The target was ribosome recycling factor from Katanobacteria.

Target sequence: MIDTMLSDAQKKFESTKSYLTQELAIMRTSQISPALIQDVEVPAYGGTYPLKELGAISLSDVSTLVVQVWDQSVIDGIAKALTEAQLGSPPSVDGTIIRISIPSMSKEQRENMVKVVKQKSEEAKIAVRNIRQEKNKSFDEMEENGKISEDENARAKKDLQQMVDDCTKEIDTLRDTKTDALLL

Starting minibinder sequence: GVEEEFERIRRKYPEFFPERFRESLERIKERYARGELTHRDVVDILLGFQEWGQENFEGDPEKEERFKRFLQELGSLLFRLLRENLAARAAQ

Computed backbone of the complex, before any changes:
């Protein structure tokens, strides 16, 4: 009973972190690198593949990414996927080479994005605290109904608090990592 | 044949065939011959070569350019072999 509730809480903590990770991943970094496009999903070969598995990605200059596509048959699919990624300019196709010019961000744009990162991270922490409150209430109800002892309740709450602390630390790391990437 | 195409690339780029990829390339040829080559097989070896090139040629523009050409030729060959195997499996 307690183990099931702690397992449920852990699943909810993982979902909260995954959601934050997804929300931060769509926010562009200030540094132009293959990482900006390497995970773009491309329909190919009857499935969907990340761009890094369909060609070699490099930086041609400070603002231009180059994809050297290995298989000519998927070039149109790649170009379509890159267009839909809304990177600030359309991709340019030349044979098996695709070029994407990425506009630079201003200092003001970077600072505004950092504010968004902090807001989303705080929302994740609020969700984590709400999960703790819900589970602590459930442990209190189980003790009140005689299903667990006072000592078992105290141990469950201590274990839950450790899980909250670990999750909060990971959220802070996600926030700080993204903030650093935006300010580079 | 396939062996001749691999040998052509090897003769053109002898410096880019370290021993650690020999077994993987032989496995590619074997799986192709059996009609069993997969996208994962091709991607894993190409990503391995990319990592090796970064470890060994970063900061040498001439070798980096040759390595890009090698990787394009190898990648083009491997994806063609994959397409042939996928088409053969789809016809069954």
């Amino acid at each position: 009973m307690i183990d099931t509730m702690l397992s449920d809480a852990q699943k909810k903590f993982e979902s909260t972190k995954s959601y934050l990770t997804q929300e931060l991943a769509i926010m562009r970094t200030s540094q132009i690198s293959p990482a900006l496009i390497q995970d773009v999903e491309v329909p190919a070969y009857g499935g969907t593949y990340p761009l890094k598995e369909l060609g070699a990605i490099s930086l041609s200059d400070v603002s231009t990414l180059v994809v050297q596509v290995w298989d000519q048959s998927v070039i149109d699919g790649i170009a379509k996927a890159l267009t839909e990624a809304q990177l600030g300019s359309p991709p340019s196709v030349d044979g098996t080479i695709i070029r994407i010019s990425i506009p630079s961000m201003s200092k003001e744009q970077r600072e505004n994005m950092v504010k968004v990162v902090k807001q989303k991270s705080e929302e994740a922490k609020i969700a984590v605290r709400n999960i703790r409150q819900e589970k602590n209430k459930s442990f209190d109800e189980m003790e009140e109904n005689g299903k667990i002892s006072e000592d078992e309740n105290a141990r469950a709450k201590k274990d839950l608090q450790q899980m909250v602390d670990d999750c909060t630390k990971e959220i802070d790391t996600l926030r700080d990592t993204k903030t650093d990437a935006l300010l580079l | 044949g396939v062996e001749e195409e691999f040998e052509r690339i090897r003769r053109k780029y002898p410096e880019f065939f370290p021993e650690r990829f020999r077994e993987s390339l032989e496995r590619i040829k074997e799986r192709y011959a059996r009609g069993e080559l997969t996208h994962r097989d091709v991607v894993d070896i190409l990503l391995g070569f990319q990592e090796w090139g970064q470890e060994n040629f970063e900061g040498d523009p001439e070798k980096e350019e040759r390595f890009k050409r090698f990787l394009q030729e190898l990648g083009s060959l491997l994806f063609r072999l994959l397409r042939e195997n996928l088409a053969a499996r789809a016809a069954q």

All structures and binding effects described here come from computational prediction, and none was measured.

The first step made the edit K68M in helix 4 of the binder, and the variant was predicted to bind about as tightly as the starting design. The lysine had only grazed target S58, whereas the uncharged methionine lay against target Q68. Elsewhere, binder Q50 settled against target A56, while binder L86 lost contact with target Y45. These gains and losses may have offset one another, and the starting design remained the parent sequence.

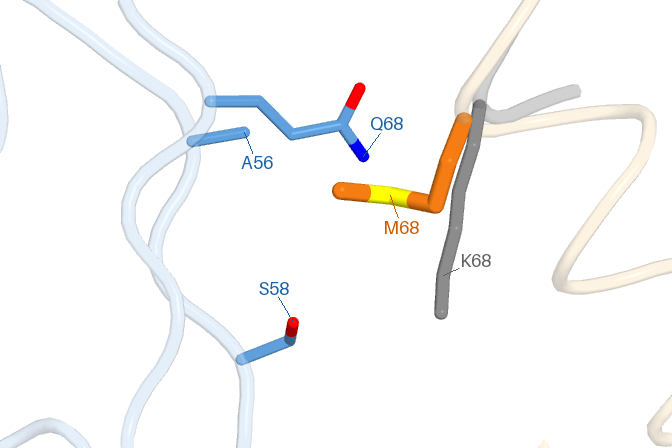
The K68M edit near target A56, S58 and Q68, with the old side chain in gray, the new one in orange and target residues in blue. Here and below, any dashes link polar atoms that lie close in one sampled model; the description keeps to bonds found in a majority of the models.

The next step combined H39F and I45L in helix 3 with F79M in helix 4, giving a variant predicted to bind more weakly. In the parent sequence, H39 had rested against target Y45 and Y49, F79 had lain against target Y45, W70 and D71, and I45 had made no consistent contact. The variant could not be placed reliably on the target, so its contacts were unknown. Exchanging the broad ring of F79 for a flexible chain may have been costly, but the three edits could not be separated. None was kept.

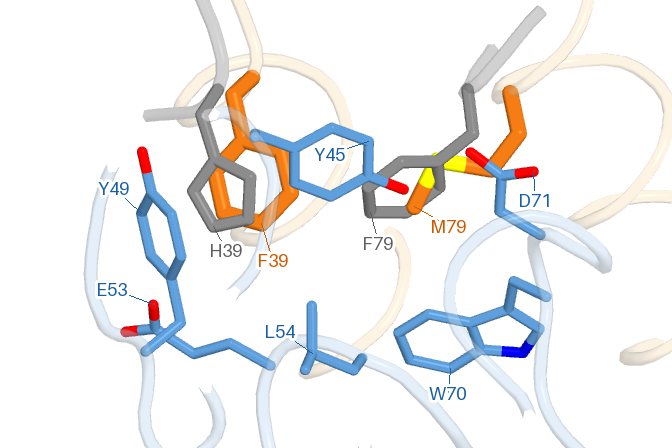
The H39F and F79M edits, shown with target Y45, Y49, E53, L54, W70 and D71.

With V43E, L46F and L47K introduced together in helix 3, the binder was predicted to bind far more weakly. V43 had sat against target E53 and L46 against target W70, while L47 had just reached target K52. No dependable model of the new complex emerged. Glutamate beside E53 and lysine near K52 could each have brought like charges together, and phenylalanine could have crowded W70. Any of these might have contributed, and the parent sequence stayed as it was.

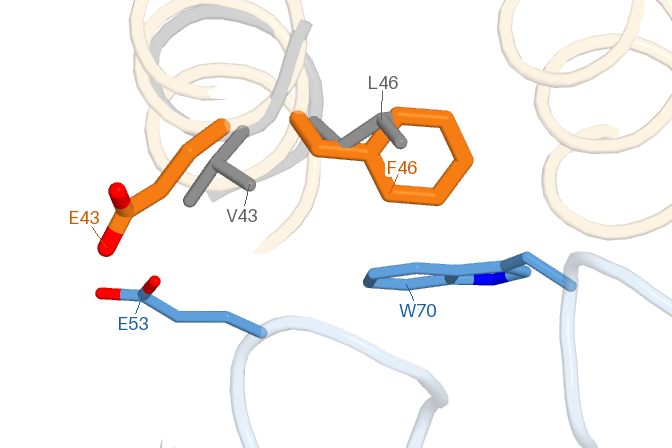
The V43E and L46F edits near target E53 and W70, with the variant superimposed on the pose of the parent sequence.

The loop edit E58G left predicted binding essentially unchanged. Neither the glutamate nor the glycine made lasting contact with the target, which probably explained why removing the side chain mattered so little. Binder L86 again came away from target Y45, without evident cost. The edit was not retained at this step.

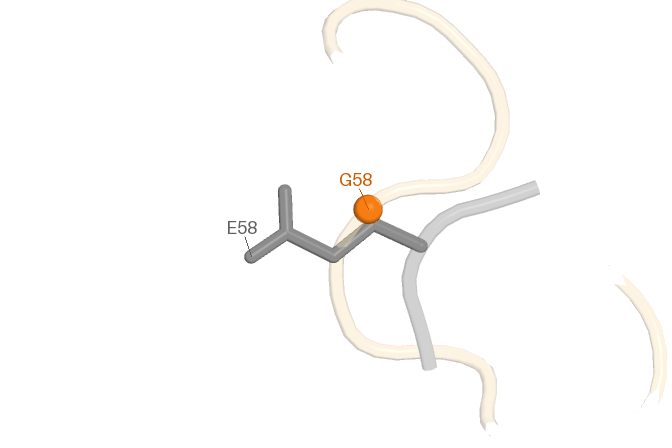
The E58G edit in a binder loop, with no target residue near enough to be drawn.

H39F, E58G and K68M were then applied together, and the resulting binder was predicted to bind more tightly. F39 preserved the histidine's contacts with target Y45 and Y49 and extended them to target E53 and L54. G58 stayed clear of the target, while M68 now lay against target A56, as did binder Q50. Binder Q72 stopped packing against target Q68, and binder L86 left target Y45.

Because E58G and K68M had each been neutral alone, H39F was the likeliest source of the gain, although a joint effect could not be excluded. A larger, nonpolar ring would plausibly suit a patch formed by tyrosines, a leucine and the carbon chain of a glutamate. All three edits passed into the new parent sequence.

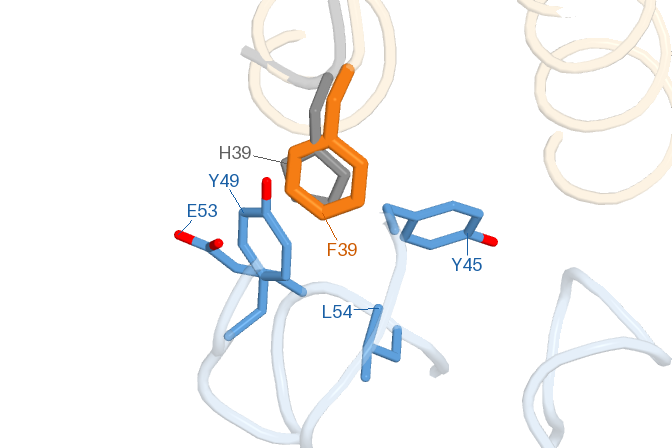
The H39F edit among target Y45, Y49, E53 and L54.

A step combining V43Y in helix 3 with G75V and F79L in helix 4 produced a variant predicted to bind much more weakly. V43 had contacted target E53, G75 had lain just within reach of target W70, and F79 had covered target Y45, W70 and D71. The variant's position on the target was too uncertain for new contacts to be assigned. Added bulk at 43 or 75 may have held the helices off the surface, while leucine at 79 offered less area than the ring it replaced. The cause remained unresolved, and the edits were discarded.

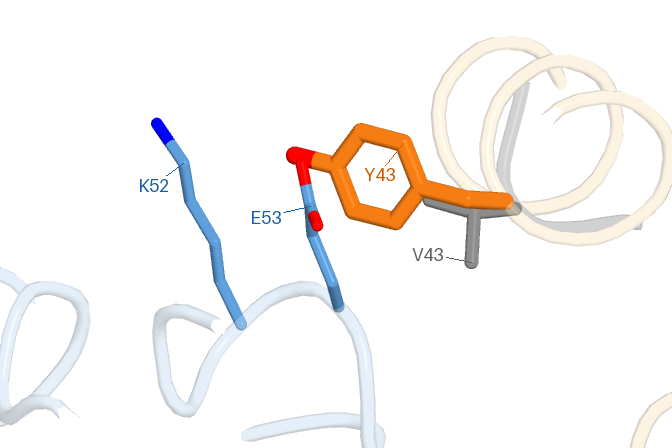
The V43Y edit beside target K52 and E53, with the variant overlaid on the pose of the parent sequence.

After the single edit L82F in helix 4, the binder was predicted to bind more tightly. The leucine had made no stable contact, but the phenylalanine reached target Y45. Binder R83 also came to rest against that tyrosine, and binder Q72 both packed against and hydrogen-bonded to target Q68. The larger aromatic side chain appeared to close a gap at Y45, which binder F39 and F79 already touched, and may thereby have steadied the rest of the helix. L82F was carried forward.

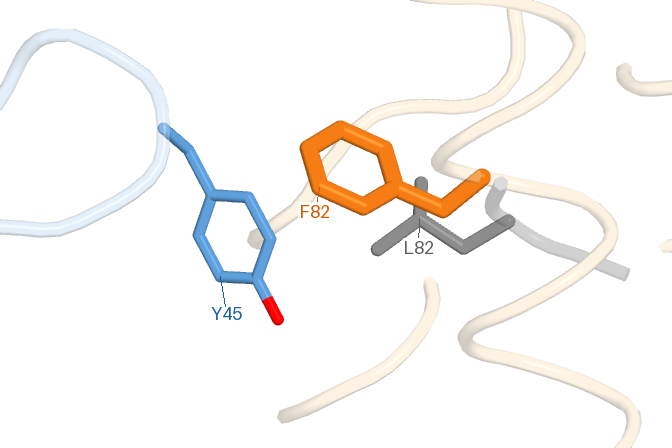
The L82F edit next to target Y45.

The variant carrying F39R in helix 3 was predicted to bind more weakly than this new parent sequence. Arginine still lay against target Y45 and Y49 and formed a salt bridge with target E53, but it lacked the phenylalanine's packing against E53 and L54. The hydrogen bond from binder Q72 to target Q68 disappeared, along with the contact between binder R83 and target Y45. A charge pair, which must compete with water, apparently did not repay the loss of nonpolar packing. F39 was kept.

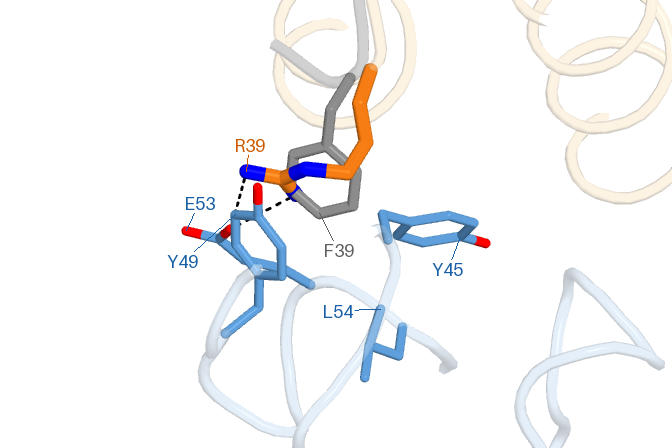
The F39R edit, shown with target Y45, Y49, E53 and L54.

Q50W, also in helix 3, gave a binder predicted to bind far more weakly. In the parent sequence the glutamine had only brushed target A56 and W70, whereas the tryptophan pressed against A56. At the same time, binder Q72 gave up its hydrogen bonds to target Q68 and the backbone of target V69, bonding to target T96 instead. This rearrangement suggested that the bulky indole had shifted the binder and disturbed polar contacts on the neighbouring helix. The parent sequence retained Q50.

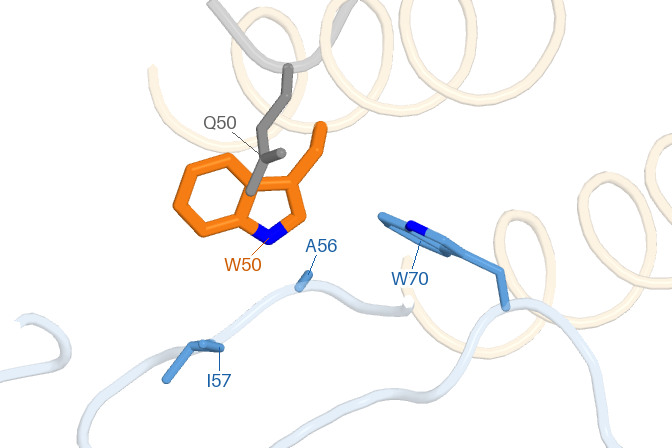
The Q50W edit near target A56, I57 and W70.

When F79R was made alone in helix 4, the variant was predicted to bind much more weakly. The phenylalanine had spanned target Y45, W70 and D71, and with arginine in its place no trustworthy arrangement of the complex was obtained. Although arginine could in principle pair with D71, the site seemed to need a flat, nonpolar ring against the target's aromatic residues. That reading also fitted the earlier variants containing F79M and F79L, though those carried other edits. F79R was rejected.

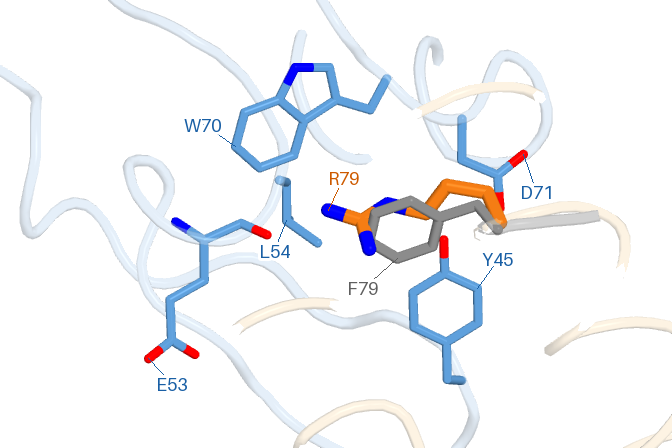
The F79R edit with target Y45, E53, L54, W70 and D71, the variant being superimposed on the pose of the parent sequence.

The following step joined L47I in helix 3 to F79L and F82M in helix 4, and this binder was predicted to bind far more weakly. L47 had lightly touched target K52 and W70, while both phenylalanines had lain against target Y45, with F79 also reaching W70 and D71. The modelled binder found no well-defined position. Since all three replacements were hydrophobic, the result suggested that shape mattered as well as nonpolar character, although no single edit could be held responsible. The parent sequence was left unchanged.

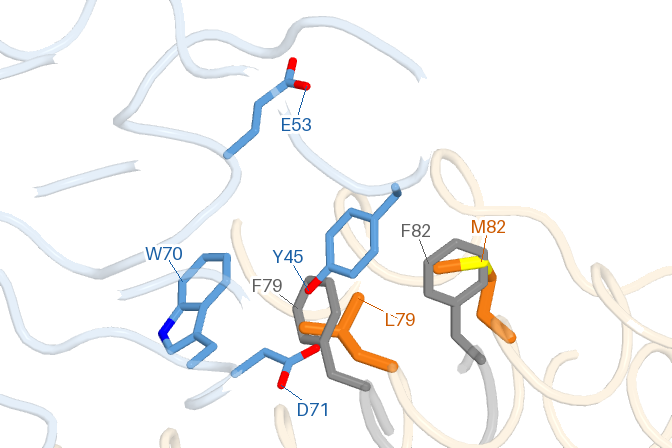
The F79L and F82M edits, shown with target Y45, E53, W70 and D71.

With V43A in helix 3, the binder was predicted to bind more tightly. Alanine lay against target E53 just as valine had, so the contacts alone did not explain the gain. Alanine favours helices more than the branched valine does, and its small size may have allowed a closer approach to the target. A preference for a small residue would also agree with the variants containing V43E and V43Y, although neither edit was tested alone. V43A entered the parent sequence.

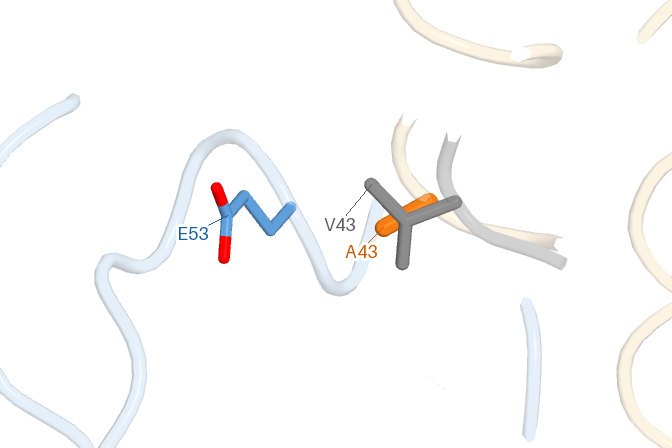
The V43A edit beside target E53.

The loop edit P18A yielded a variant predicted to bind about as well as the parent sequence. Neither residue engaged the target consistently, and the backbone constraint imposed by proline seemed to matter little to the modelled interface. The edit was not adopted.

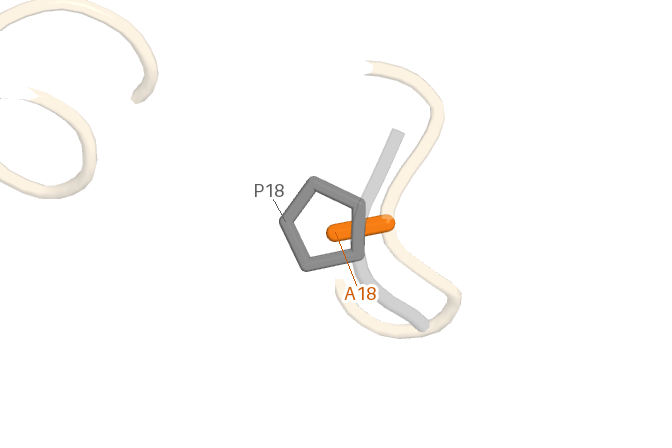
The P18A edit in a binder loop, where no target residue lies close enough to be drawn.

D41E in helix 3 made no appreciable difference to predicted binding. Although position 41 belonged to an interface helix, neither aspartate nor glutamate held a contact with the target. The edit preserved the charge and added only a methylene group, which probably accounted for its neutrality. D41 remained in place.

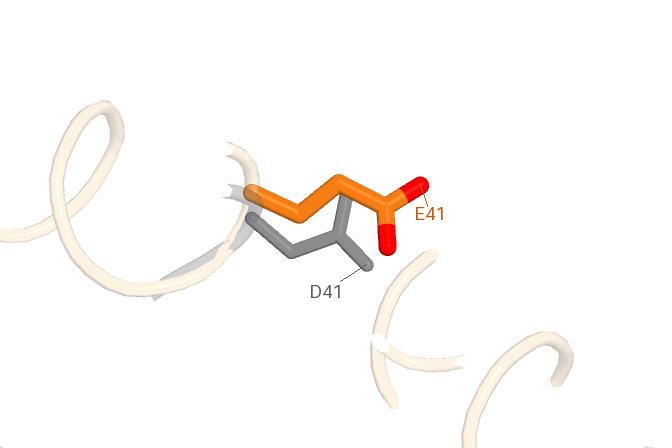
The D41E edit, with no target residue within drawing range.

F39H restored the starting residue at that position, and the variant was predicted to bind far more weakly. Where phenylalanine had packed against target Y45, Y49, E53 and L54, histidine packed only against Y49 and made a hydrogen bond to E53. As with arginine, a polar interaction with E53 appeared to be a poor substitute for broad nonpolar coverage. This step isolated the value of F39 in the current parent sequence, and the phenylalanine was retained.

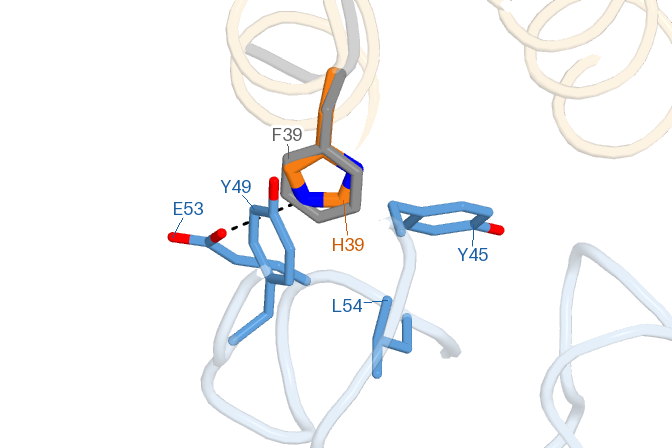
The F39H edit among target Y45, Y49, E53 and L54.

The best design overall was the one obtained at the V43A step, carrying H39F, V43A, E58G, K68M and L82F. It was predicted to bind far more tightly than the starting design, and its interface was modelled with confidence.

Final minibinder sequence: GVEEEFERIRRKYPEFFPERFRESLERIKERYARGELTFRDVADILLGFQEWGQENFGGDPEKEERFMRFLQELGSLLFRLFRENLAARAAQ

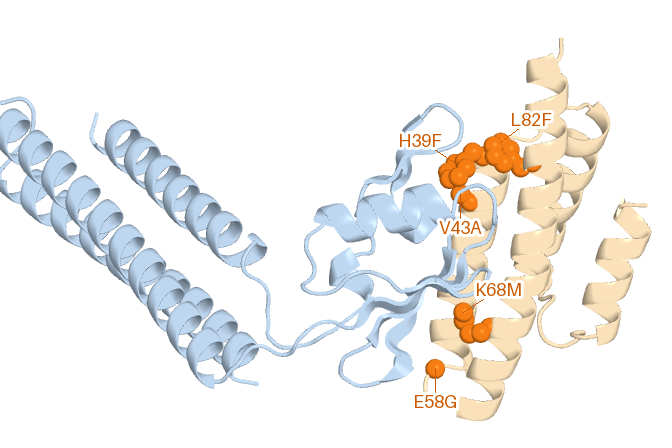
The final complex, with the target in pale blue, the binder in pale orange and the side chains that differ from the start as orange spheres.

Taken together, the predictions favoured a binder whose helices 3 and 4 brought aromatic side chains to the surface around target Y45 and W70. Phenylalanine was preferred at binder position 39, against target Y45, Y49, E53 and L54; at 79, against target Y45, W70 and D71; and at 82, against target Y45. A small alanine suited position 43, opposite target E53, and glutamine was preferred to tryptophan at 50, beside target A56.

Around this core, binder L46 and L71 rested on target W70, L47 on target K52, L86 on target Y45 and Q72 on target Q68. Binder R40 and R83 formed salt bridges with target E53 and D71, respectively. These supporting positions were not varied individually, so their requirements were less certain, while the edits at binder positions 18, 41, 58 and 68 had little effect alone. The predictions argued against polar or charged replacements for F39, arginine at 79 and a bulky ring at 50. More tentatively, they also disfavoured aliphatic substitutes for F79 and larger side chains at 43.